# Remodelling a minibinder against a BACON-domain protein, one substitution at a time

The target is a BACON domain-containing protein from Prevotellaceae, and the sequence used may be only one domain of it. BACON domains are a family of β-sandwich folds common in Bacteroidetes. The binder is a 76-residue minibinder built from three helices and a short β-hairpin. Structures and outcomes alike are computed, not measured: each effect on binding is a judgement drawn from how a structure prediction model scores the interface.

Target sequence: MIKMKKHYFLIAAMAASLSLPVSFTSCGSNGSDDGIEAIDAANSVIRMKISLSGDYTKFDPSLSFYAWDLKGKGKDIHTSTGKDVNMIWEQHYGKNPFSTASAQIKGSYSSFSASLILTNSDRQEGKVSIRATVYKDEKVIRDQTLNVEILPSDISTSIGYVPEQGFTKIN

Starting binder sequence: MTRKDRLDVILIKVRDMLNFFGPPPEDAATYAAEALREMGVEVTFDPEAGAYIAKDPDPEVVRLRLDLEKLYEEAQ

Folding the sequences together gives this model.
Amino acid sequence: MIKMKKHYFLIAAMAASLSLPVSFTSCGSNGSDDGIEAIDAANSVIRMKISLSGDYTKFDPSLSFYAWDLKGKGKDIHTSTGKDVNMIWEQHYGKNPFSTASAQIKGSYSSFSASLILTNSDRQEGKVSIRATVYKDEKVIRDQTLNVEILPSDISTSIGYVPEQGFTKIN
Amino acid sequence: MTRKDRLDVILIKVRDMLNFFGPPPEDAATYAAEALREMGVEVTFDPEAGAYIAKDPDPEVVRLRLDLEKLYEEAQ
């Protein structure tokens, strides 16, 4: 048996994966039990704007927008740079500084969300404010703010935003 | 952003895709492969394995592969 000397990687794409993500919109409730309403995006344009304030420049933000249709295929995202990107639009503060970014999609979706990662390799402290504004056909339907405190012991902070759920501090 | 930090961000984003945002696992793997290529890492797709292969001796890239493999095993 020939022993491989190279330390090459395998990034597995799981062919037997469950298609649970395509049912994201079916997890919505007809009852309003938490005050967050489902968004009917059929025949509509949905725009999500993320704005950062406070100490965010200390933590080298990495901001992504994700969009999948009802069948789990990537949706086109019209970005605030004026370009279109399919499925995932990622921005790193260290490459191109930003304080705000927006993503726009057209029609129904199973997922339309933002992911913000704040890294803290320099073990700094600070307060970061993240504002999410969602527009349906240019009318504001969500306007939410999360304030986080980052301590020197926090190696990274991961924040998700989903218009139907609001903010989640994933770690 | 340091190279190590960028690799860590890739890992965190794949973890969050698999456990929170819910794309098909193949799309999360494609994201990771494309992000690694942008960093200059050689990545090929092996259709018999159904997997991307990163060919880079950098110990931090090796660590990322092992962590990603663990994430996919746990997601099953």

## The site and the starting interface

The site is mostly β-strand. One part is an edge of the target running from Tyr8 to Ala13. Another is a broad face where Tyr66, Trp68, Ile88 and Ile117 sit among small residues such as Ser113, Ala114, Ser115 and Gly160. Polar groups are scattered through it, notably Glu90, His92, Ser62, Ser64 and Ser158.

The binder's helix 1 lies across the broad face, with Val9, Ile12, Met17, Phe20 and Phe21 supplying nonpolar contacts and Lys13 and Asp16 supplying polar ones. The loop after it carries Pro23 and Pro24 to Trp68. Strand 2 pairs with the target's edge through backbone hydrogen bonds, and helix 3 packs nearby.

Each design below carries one substitution in the parent sequence, the best design so far. Only a substitution that improves the score is carried forward.

## K13H

Lys13 of the binder, in helix 1, is among the busiest residues in the starting interface. It hydrogen-bonds to target Ser62 and Ser64, forms a salt bridge with Glu90 and lies against Ile117. K13H replaces it with a shorter, aromatic side chain that is often uncharged. The substitution is predicted to weaken binding greatly, and the model no longer settles on a confident placement, so no new contacts can be read. A likely reason is that histidine cannot match lysine's combination of reach and full positive charge beside Glu90.

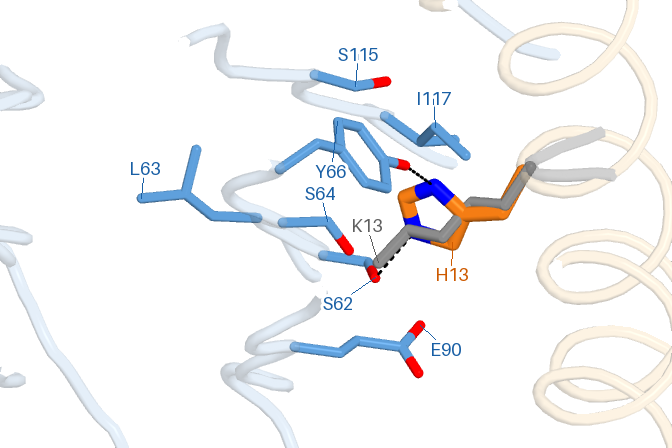
Close-up of K13H, with the old side chain in gray, the new one in orange and target residues including Ser62, Ser64, Glu90 and Ile117 in blue. Each close-up shows one of several predicted models, with close polar atoms joined by dashes; the text goes by what most predictions agree on, which may be fewer bonds.

## D16E

One turn further along helix 1, Asp16 hydrogen-bonds to target Ser158 and packs against Ile170. D16E keeps the negative charge but lengthens the side chain by one carbon. Predicted binding is much reduced. Glu16 keeps both contacts and even adds a hydrogen bond to Ser115, yet the binder's Phe21 loses its packing on Ala114 and Gly160. The longer side chain may fit at the expense of its neighbour, which would make the extra hydrogen bond a poor trade.

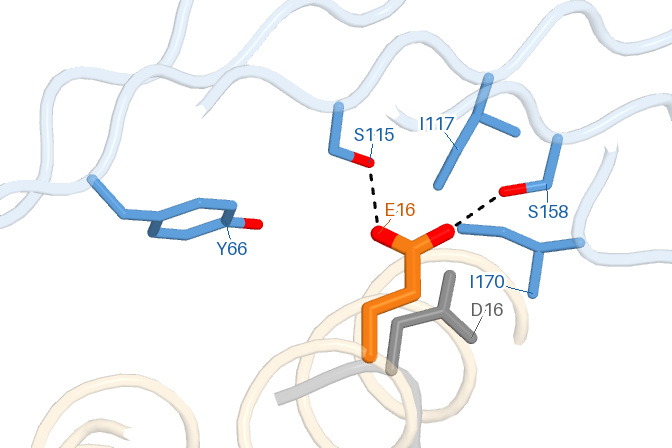
Close-up of D16E beside target residues Ser115, Ser158 and Ile170.

## R15V

Arg15, also in helix 1, has only marginal contact with the target, near Ser158, Ile170 and Asn171. R15V swaps a long, charged side chain for a short, nonpolar one. By the score, the design is far inferior to the parent sequence, and its pose is too uncertain for contacts to be assigned. The slight contacts of Arg15 do not account for so large a loss. Valine's lack of charge may suit this partly polar rim poorly, but that is only a possibility.

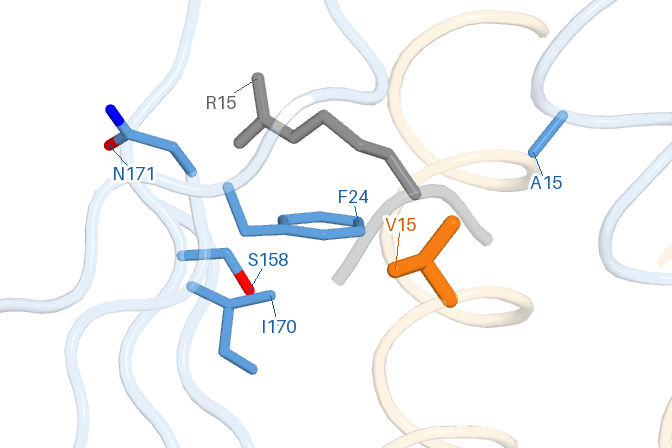
Close-up of R15V near target residues Ser158, Ile170 and Asn171.

## P23Q

Pro23 sits in the loop after helix 1 and packs on target Trp68. P23Q introduces a longer, polar side chain there. The design is expected to lose a great deal of affinity. On paper the contacts look respectable: Gln23 still lies against Trp68 and gains a hydrogen bond to Ser111, while the binder's Asp27 now reaches Trp68 too. Elsewhere, Phe21 gives up its contact with Ile170. One plausible reading is that a polar amide is a poor partner for the largely nonpolar surface around Trp68.

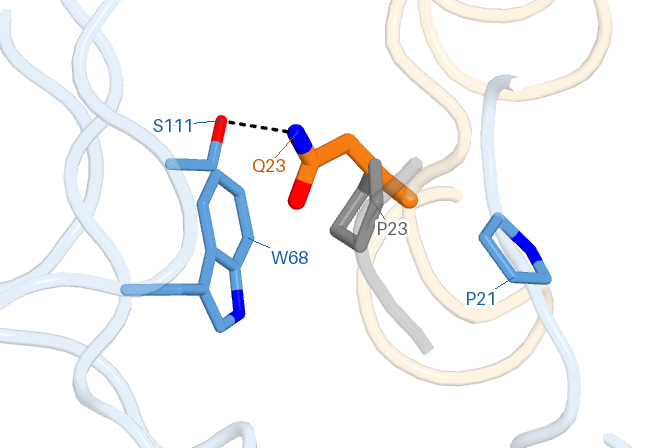
Close-up of P23Q with target residues Trp68 and Ser111.

## E26F

Glu26 opens helix 2 and packs on target Ala13, at the end of the target's edge strand. E26F exchanges its charge for a large aromatic ring. Predicted binding is reduced, a plain loss but not a drastic one. Phe26 still rests on Ala13 and picks up no further partner, while the binder's Arg65 loses its contact with Tyr8. The big nonpolar ring probably stays largely exposed, since a residue as small as alanine offers it little to cover.

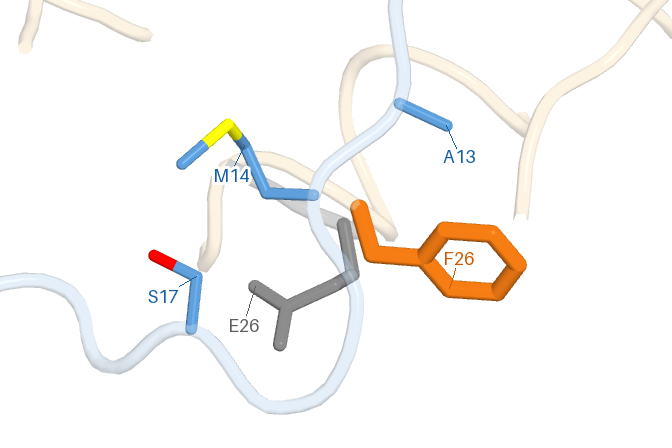
Close-up of E26F near target residues Ala13 and Ser17.

## F20M

Phe20, in helix 1, packs its ring against target Val162, Thr168 and Ile170. F20M keeps the position nonpolar but replaces the flat ring with a flexible, unbranched chain. The score puts this design far below the parent sequence. The predicted complex loses its definition, leaving no contacts to compare. Methionine is similarly greasy, so the loss probably reflects the missing aromatic ring and not a change in polarity.

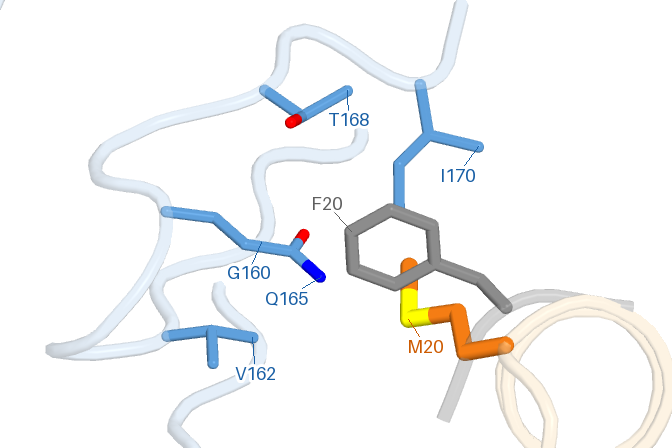
Close-up of F20M, the variant laid onto the earlier design's pose, with target residues Val162, Thr168 and Ile170.

## D5A

Near the start of helix 1, Asp5 hydrogen-bonds to target Ser121, in a loop. D5A removes the carboxylate and leaves a small methyl group. The substitution is predicted to strengthen binding, so Ala5 joins the parent sequence. The contacts alone would not suggest this: Ala5 has only a fleeting contact with Ser121, and the backbone hydrogen bond from the binder's Met1 to target Asp60 disappears as well. Perhaps burying a charge here costs more than a single hydrogen bond to a serine repays.

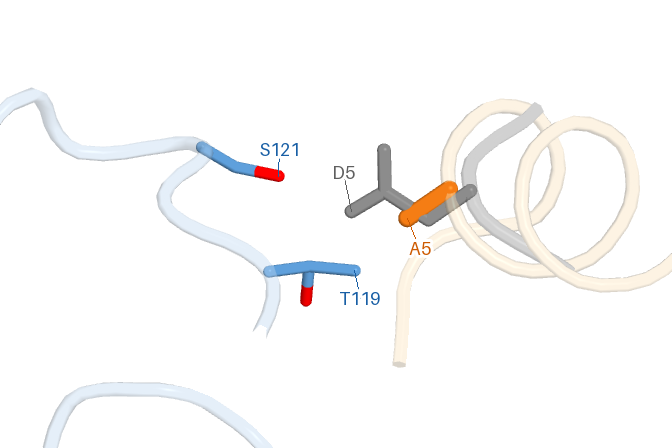
Close-up of D5A with target residues Thr119 and Ser121.

## P23M

This design returns to position 23, where the parent sequence still has proline against target Trp68. P23M puts a long, flexible, nonpolar side chain in its place. Predicted binding is greatly improved, and Met23 is carried forward alongside Ala5. The new side chain touches Tyr66 and Ile88 as well as Trp68. The pose shifts, and the binder's Arg65 loses its contact with Tyr8. Greater nonpolar reach over this cluster is the likely benefit, and it fits with the poor showing of polar glutamine at the same position.

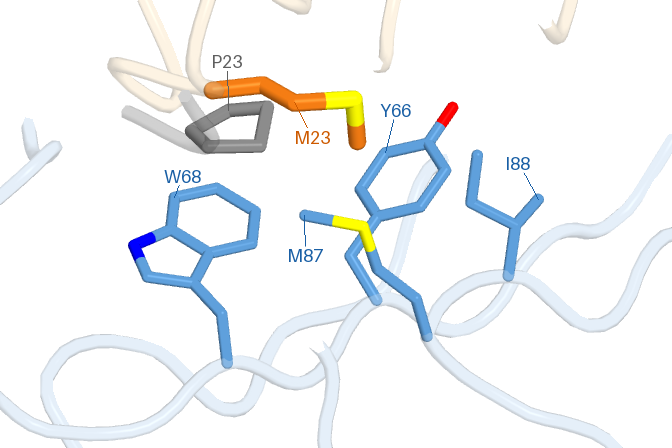
Close-up of P23M with target residues Tyr66, Trp68 and Ile88.

## L36H

Leu36, in helix 2, has no steady contact with the target. L36H replaces a nonpolar side chain with a polar one. The design is nevertheless predicted to bind far more weakly than the parent sequence, and the model finds no placement it can trust. Target contacts cannot explain the drop. Leu36 may instead help hold the binder's own fold together, a role in which histidine would be a poor substitute.

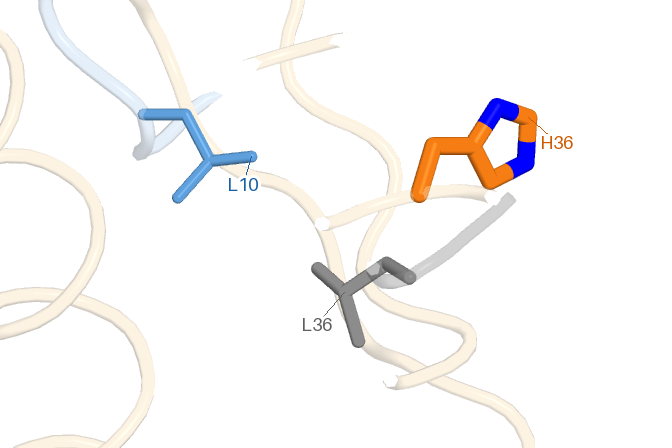
Close-up of L36H, the variant laid onto the earlier design's pose, with target residue Leu10.

## F21W

Phe21, near the end of helix 1, packs on target Tyr66, Ser113, Ala114, Ser115 and Gly160. F21W keeps an aromatic side chain but makes it larger. Affinity is expected to fall sharply. Trp21 gains contact with Val162 and Ile170 but loses Ala114, the pose shifts, and the binder's Arg65 returns to Tyr8. More contacts do not mean a better score here. The bulkier ring system may simply be too large for a surface lined with small residues.

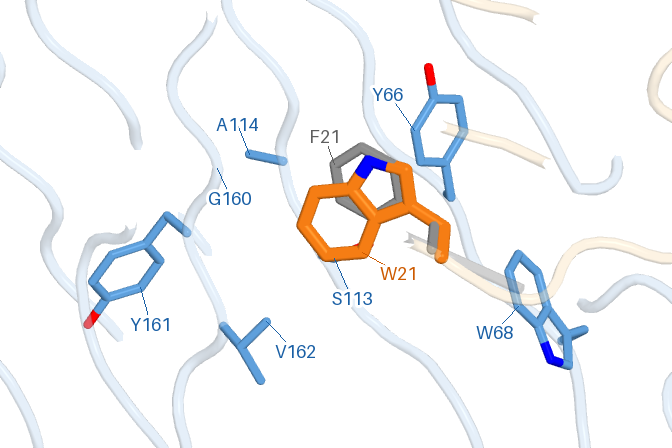
Close-up of F21W with target residues Tyr66, Ser113, Ala114, Gly160 and Val162.

## R65E

In the current parent sequence, Arg65 of helix 3 has no steady contact with the target, though it sits near the edge strand. R65E reverses its charge. Predicted binding is essentially unchanged, and the parent sequence keeps its arginine. The pose shifts, but Glu65 makes no steady contact either, which is consistent with the sign of the charge mattering little here.

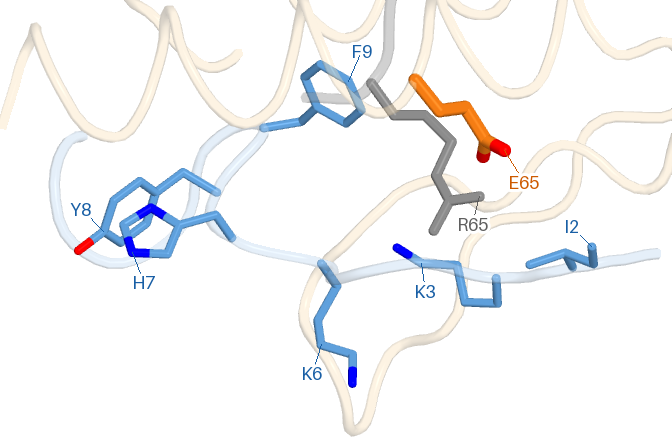
Close-up of R65E near target residues His7, Tyr8 and Phe9.

## R65I

The same position now receives a nonpolar, branched side chain in place of arginine. R65I is far inferior by the score, even though Ile65 gains what Arg65 lacks: packing on target Phe9 and Ile11. The pose shifts again. The added contacts clearly do not explain the loss. Since glutamate is tolerated here, a charged side chain of either sign may suit this position better than a greasy one.

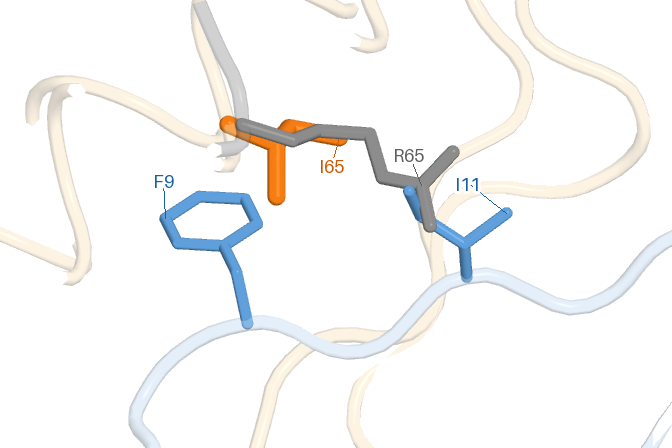
Close-up of R65I, the old binder laid onto the new pose, with target residues Phe9 and Ile11.

## I53Y

Ile53 lies in strand 2, near the target's edge, but has no steady contact in the parent sequence. I53Y brings in a larger aromatic side chain with a hydroxyl group. The score barely moves, and the substitution is not carried forward. Tyr53 only grazes target His7 while the pose shifts. With so little contact before or after, a neutral result is unsurprising.

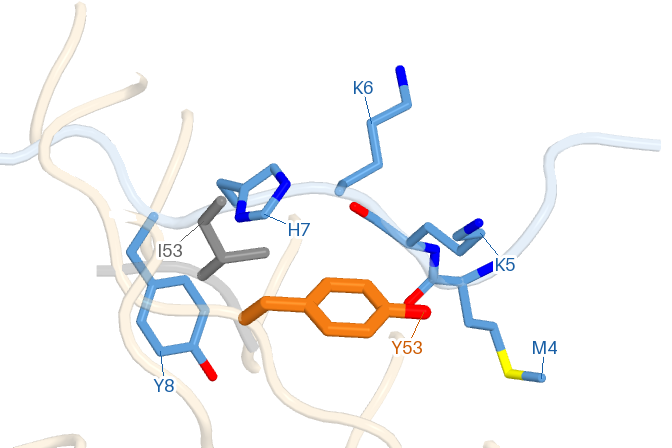
Close-up of I53Y with target residues Lys6, His7 and Tyr8.

## M17A

Met17, in the middle of helix 1, packs on target Tyr66. M17A cuts the side chain back to a methyl group. The design is predicted to bind much less well. Ala17 has no steady contact with the target, and the pose shifts. The binder's Arg65 now packs on Tyr8 and hydrogen-bonds to its backbone, but this does not rescue the score. The lost nonpolar bulk against Tyr66 is the simplest explanation.

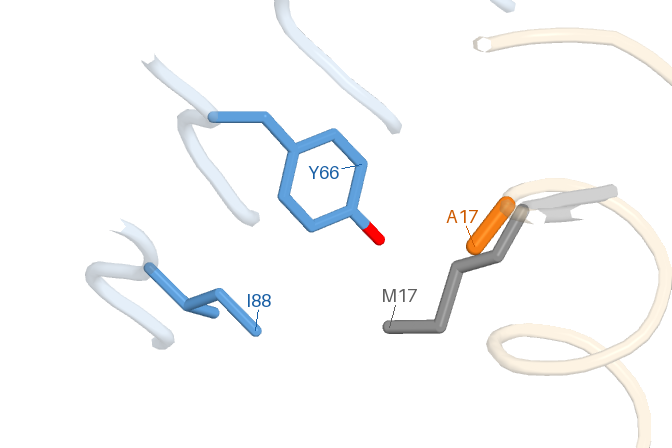
Close-up of M17A with target residues Tyr66 and Ile88.

## M17W

Here the same methionine, still packed on Tyr66 in the parent sequence, gives way to the largest natural side chain. M17W also brings a severe predicted loss of binding, and the interface is no longer placed with confidence. Alanine is probably too small at this position, and tryptophan may be too bulky and rigid, which leaves a flexible, mid-sized side chain as the better match.

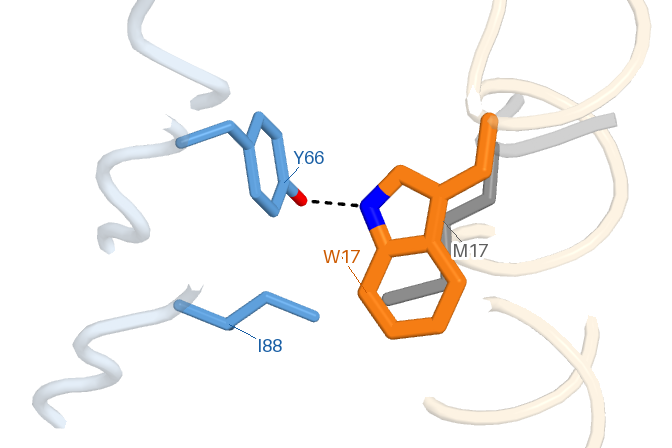
Close-up of M17W with target residues Tyr66 and Ile88.

## Y52W

Tyr52, in strand 2, meets the target through its backbone, which pairs with the backbone of Leu10. Y52W changes the side chain from one aromatic to a larger one. Predicted binding is about level with the parent sequence, which is left as it was. Trp52 has only light contact with Phe9, Leu10 and Ile11, and the steady backbone pairing is no longer seen. Why its loss costs nothing is not clear from the contacts.

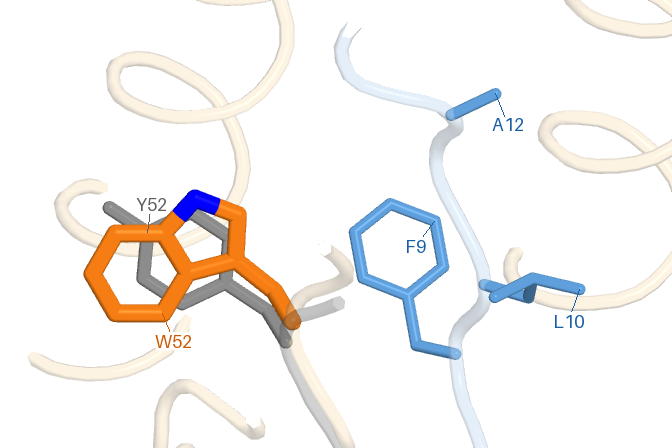
Close-up of Y52W with target residues Phe9 and Leu10.

## F21L

Phe21 still packs on Tyr66, Ser113, Ala114, Ser115 and Gly160 when F21L replaces its ring with a smaller, branched, nonpolar side chain. The substitution is expected to reduce affinity severely, and the model offers no dependable pose. As tryptophan also fails here, the position seems to call for an aromatic ring of phenylalanine's size.

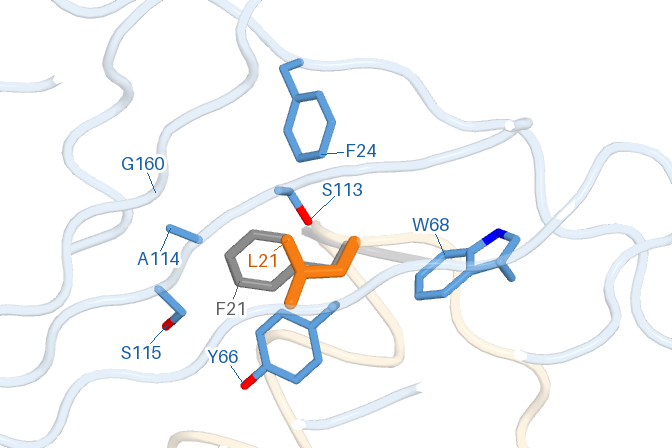
Close-up of F21L with target residues Tyr66, Ser113, Ala114, Ser115 and Gly160.

## The best design

The best design carries D5A and P23M together and is predicted to bind far better than the starting sequence, with a confidently modelled interface.

Final binder sequence: MTRKARLDVILIKVRDMLNFFGMPPEDAATYAAEALREMGVEVTFDPEAGAYIAKDPDPEVVRLRLDLEKLYEEAQ

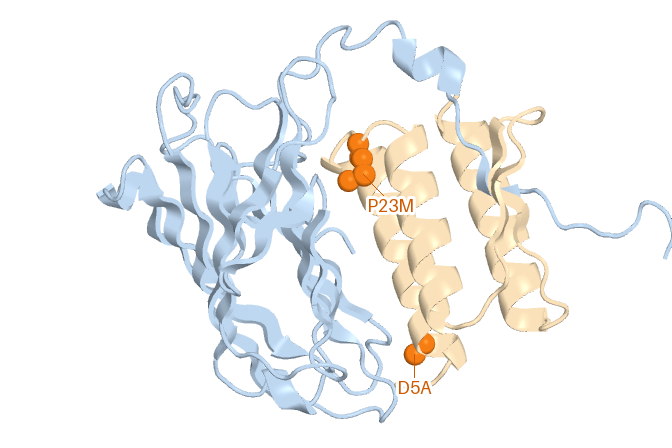
The whole final complex, with the target in pale blue, the binder in pale orange and the side chains that differ from the start as orange spheres.

## What this target wants from a binder

The predictions favor a helix that presents well-fitted nonpolar side chains to the broad face, with a few precisely placed polar ones. Phenylalanine is the best choice tried at position 21, over both tryptophan and leucine, and at position 20 it outscores methionine. Position 17, against Tyr66, favors methionine over anything much smaller or larger. Position 23 rewards a long nonpolar side chain that spans Tyr66, Trp68 and Ile88, while a polar one of similar length scores poorly.

Among the polar positions, lysine at 13 suits the pocket formed by Glu90, Ser62 and Ser64, and aspartate at 16 suits Ser158 better than glutamate does. Arginine is the better choice at 15, for reasons the contacts leave open. At position 5, alanine is preferred to aspartate despite the lost hydrogen bond.

The side facing the target's edge strand is more forgiving. Positions 52 and 53 accept another aromatic side chain without gain, and position 65 accepts either charge but not isoleucine. Phenylalanine at 26 is best avoided, as is histidine at 36, which lies away from the target.

The wider lesson is that counting contacts misleads. Several substitutions add a hydrogen bond or new packing and still score worse, so the predictions favor side chains that fit without disturbing their neighbours. Only experiment can show whether any of these designs binds.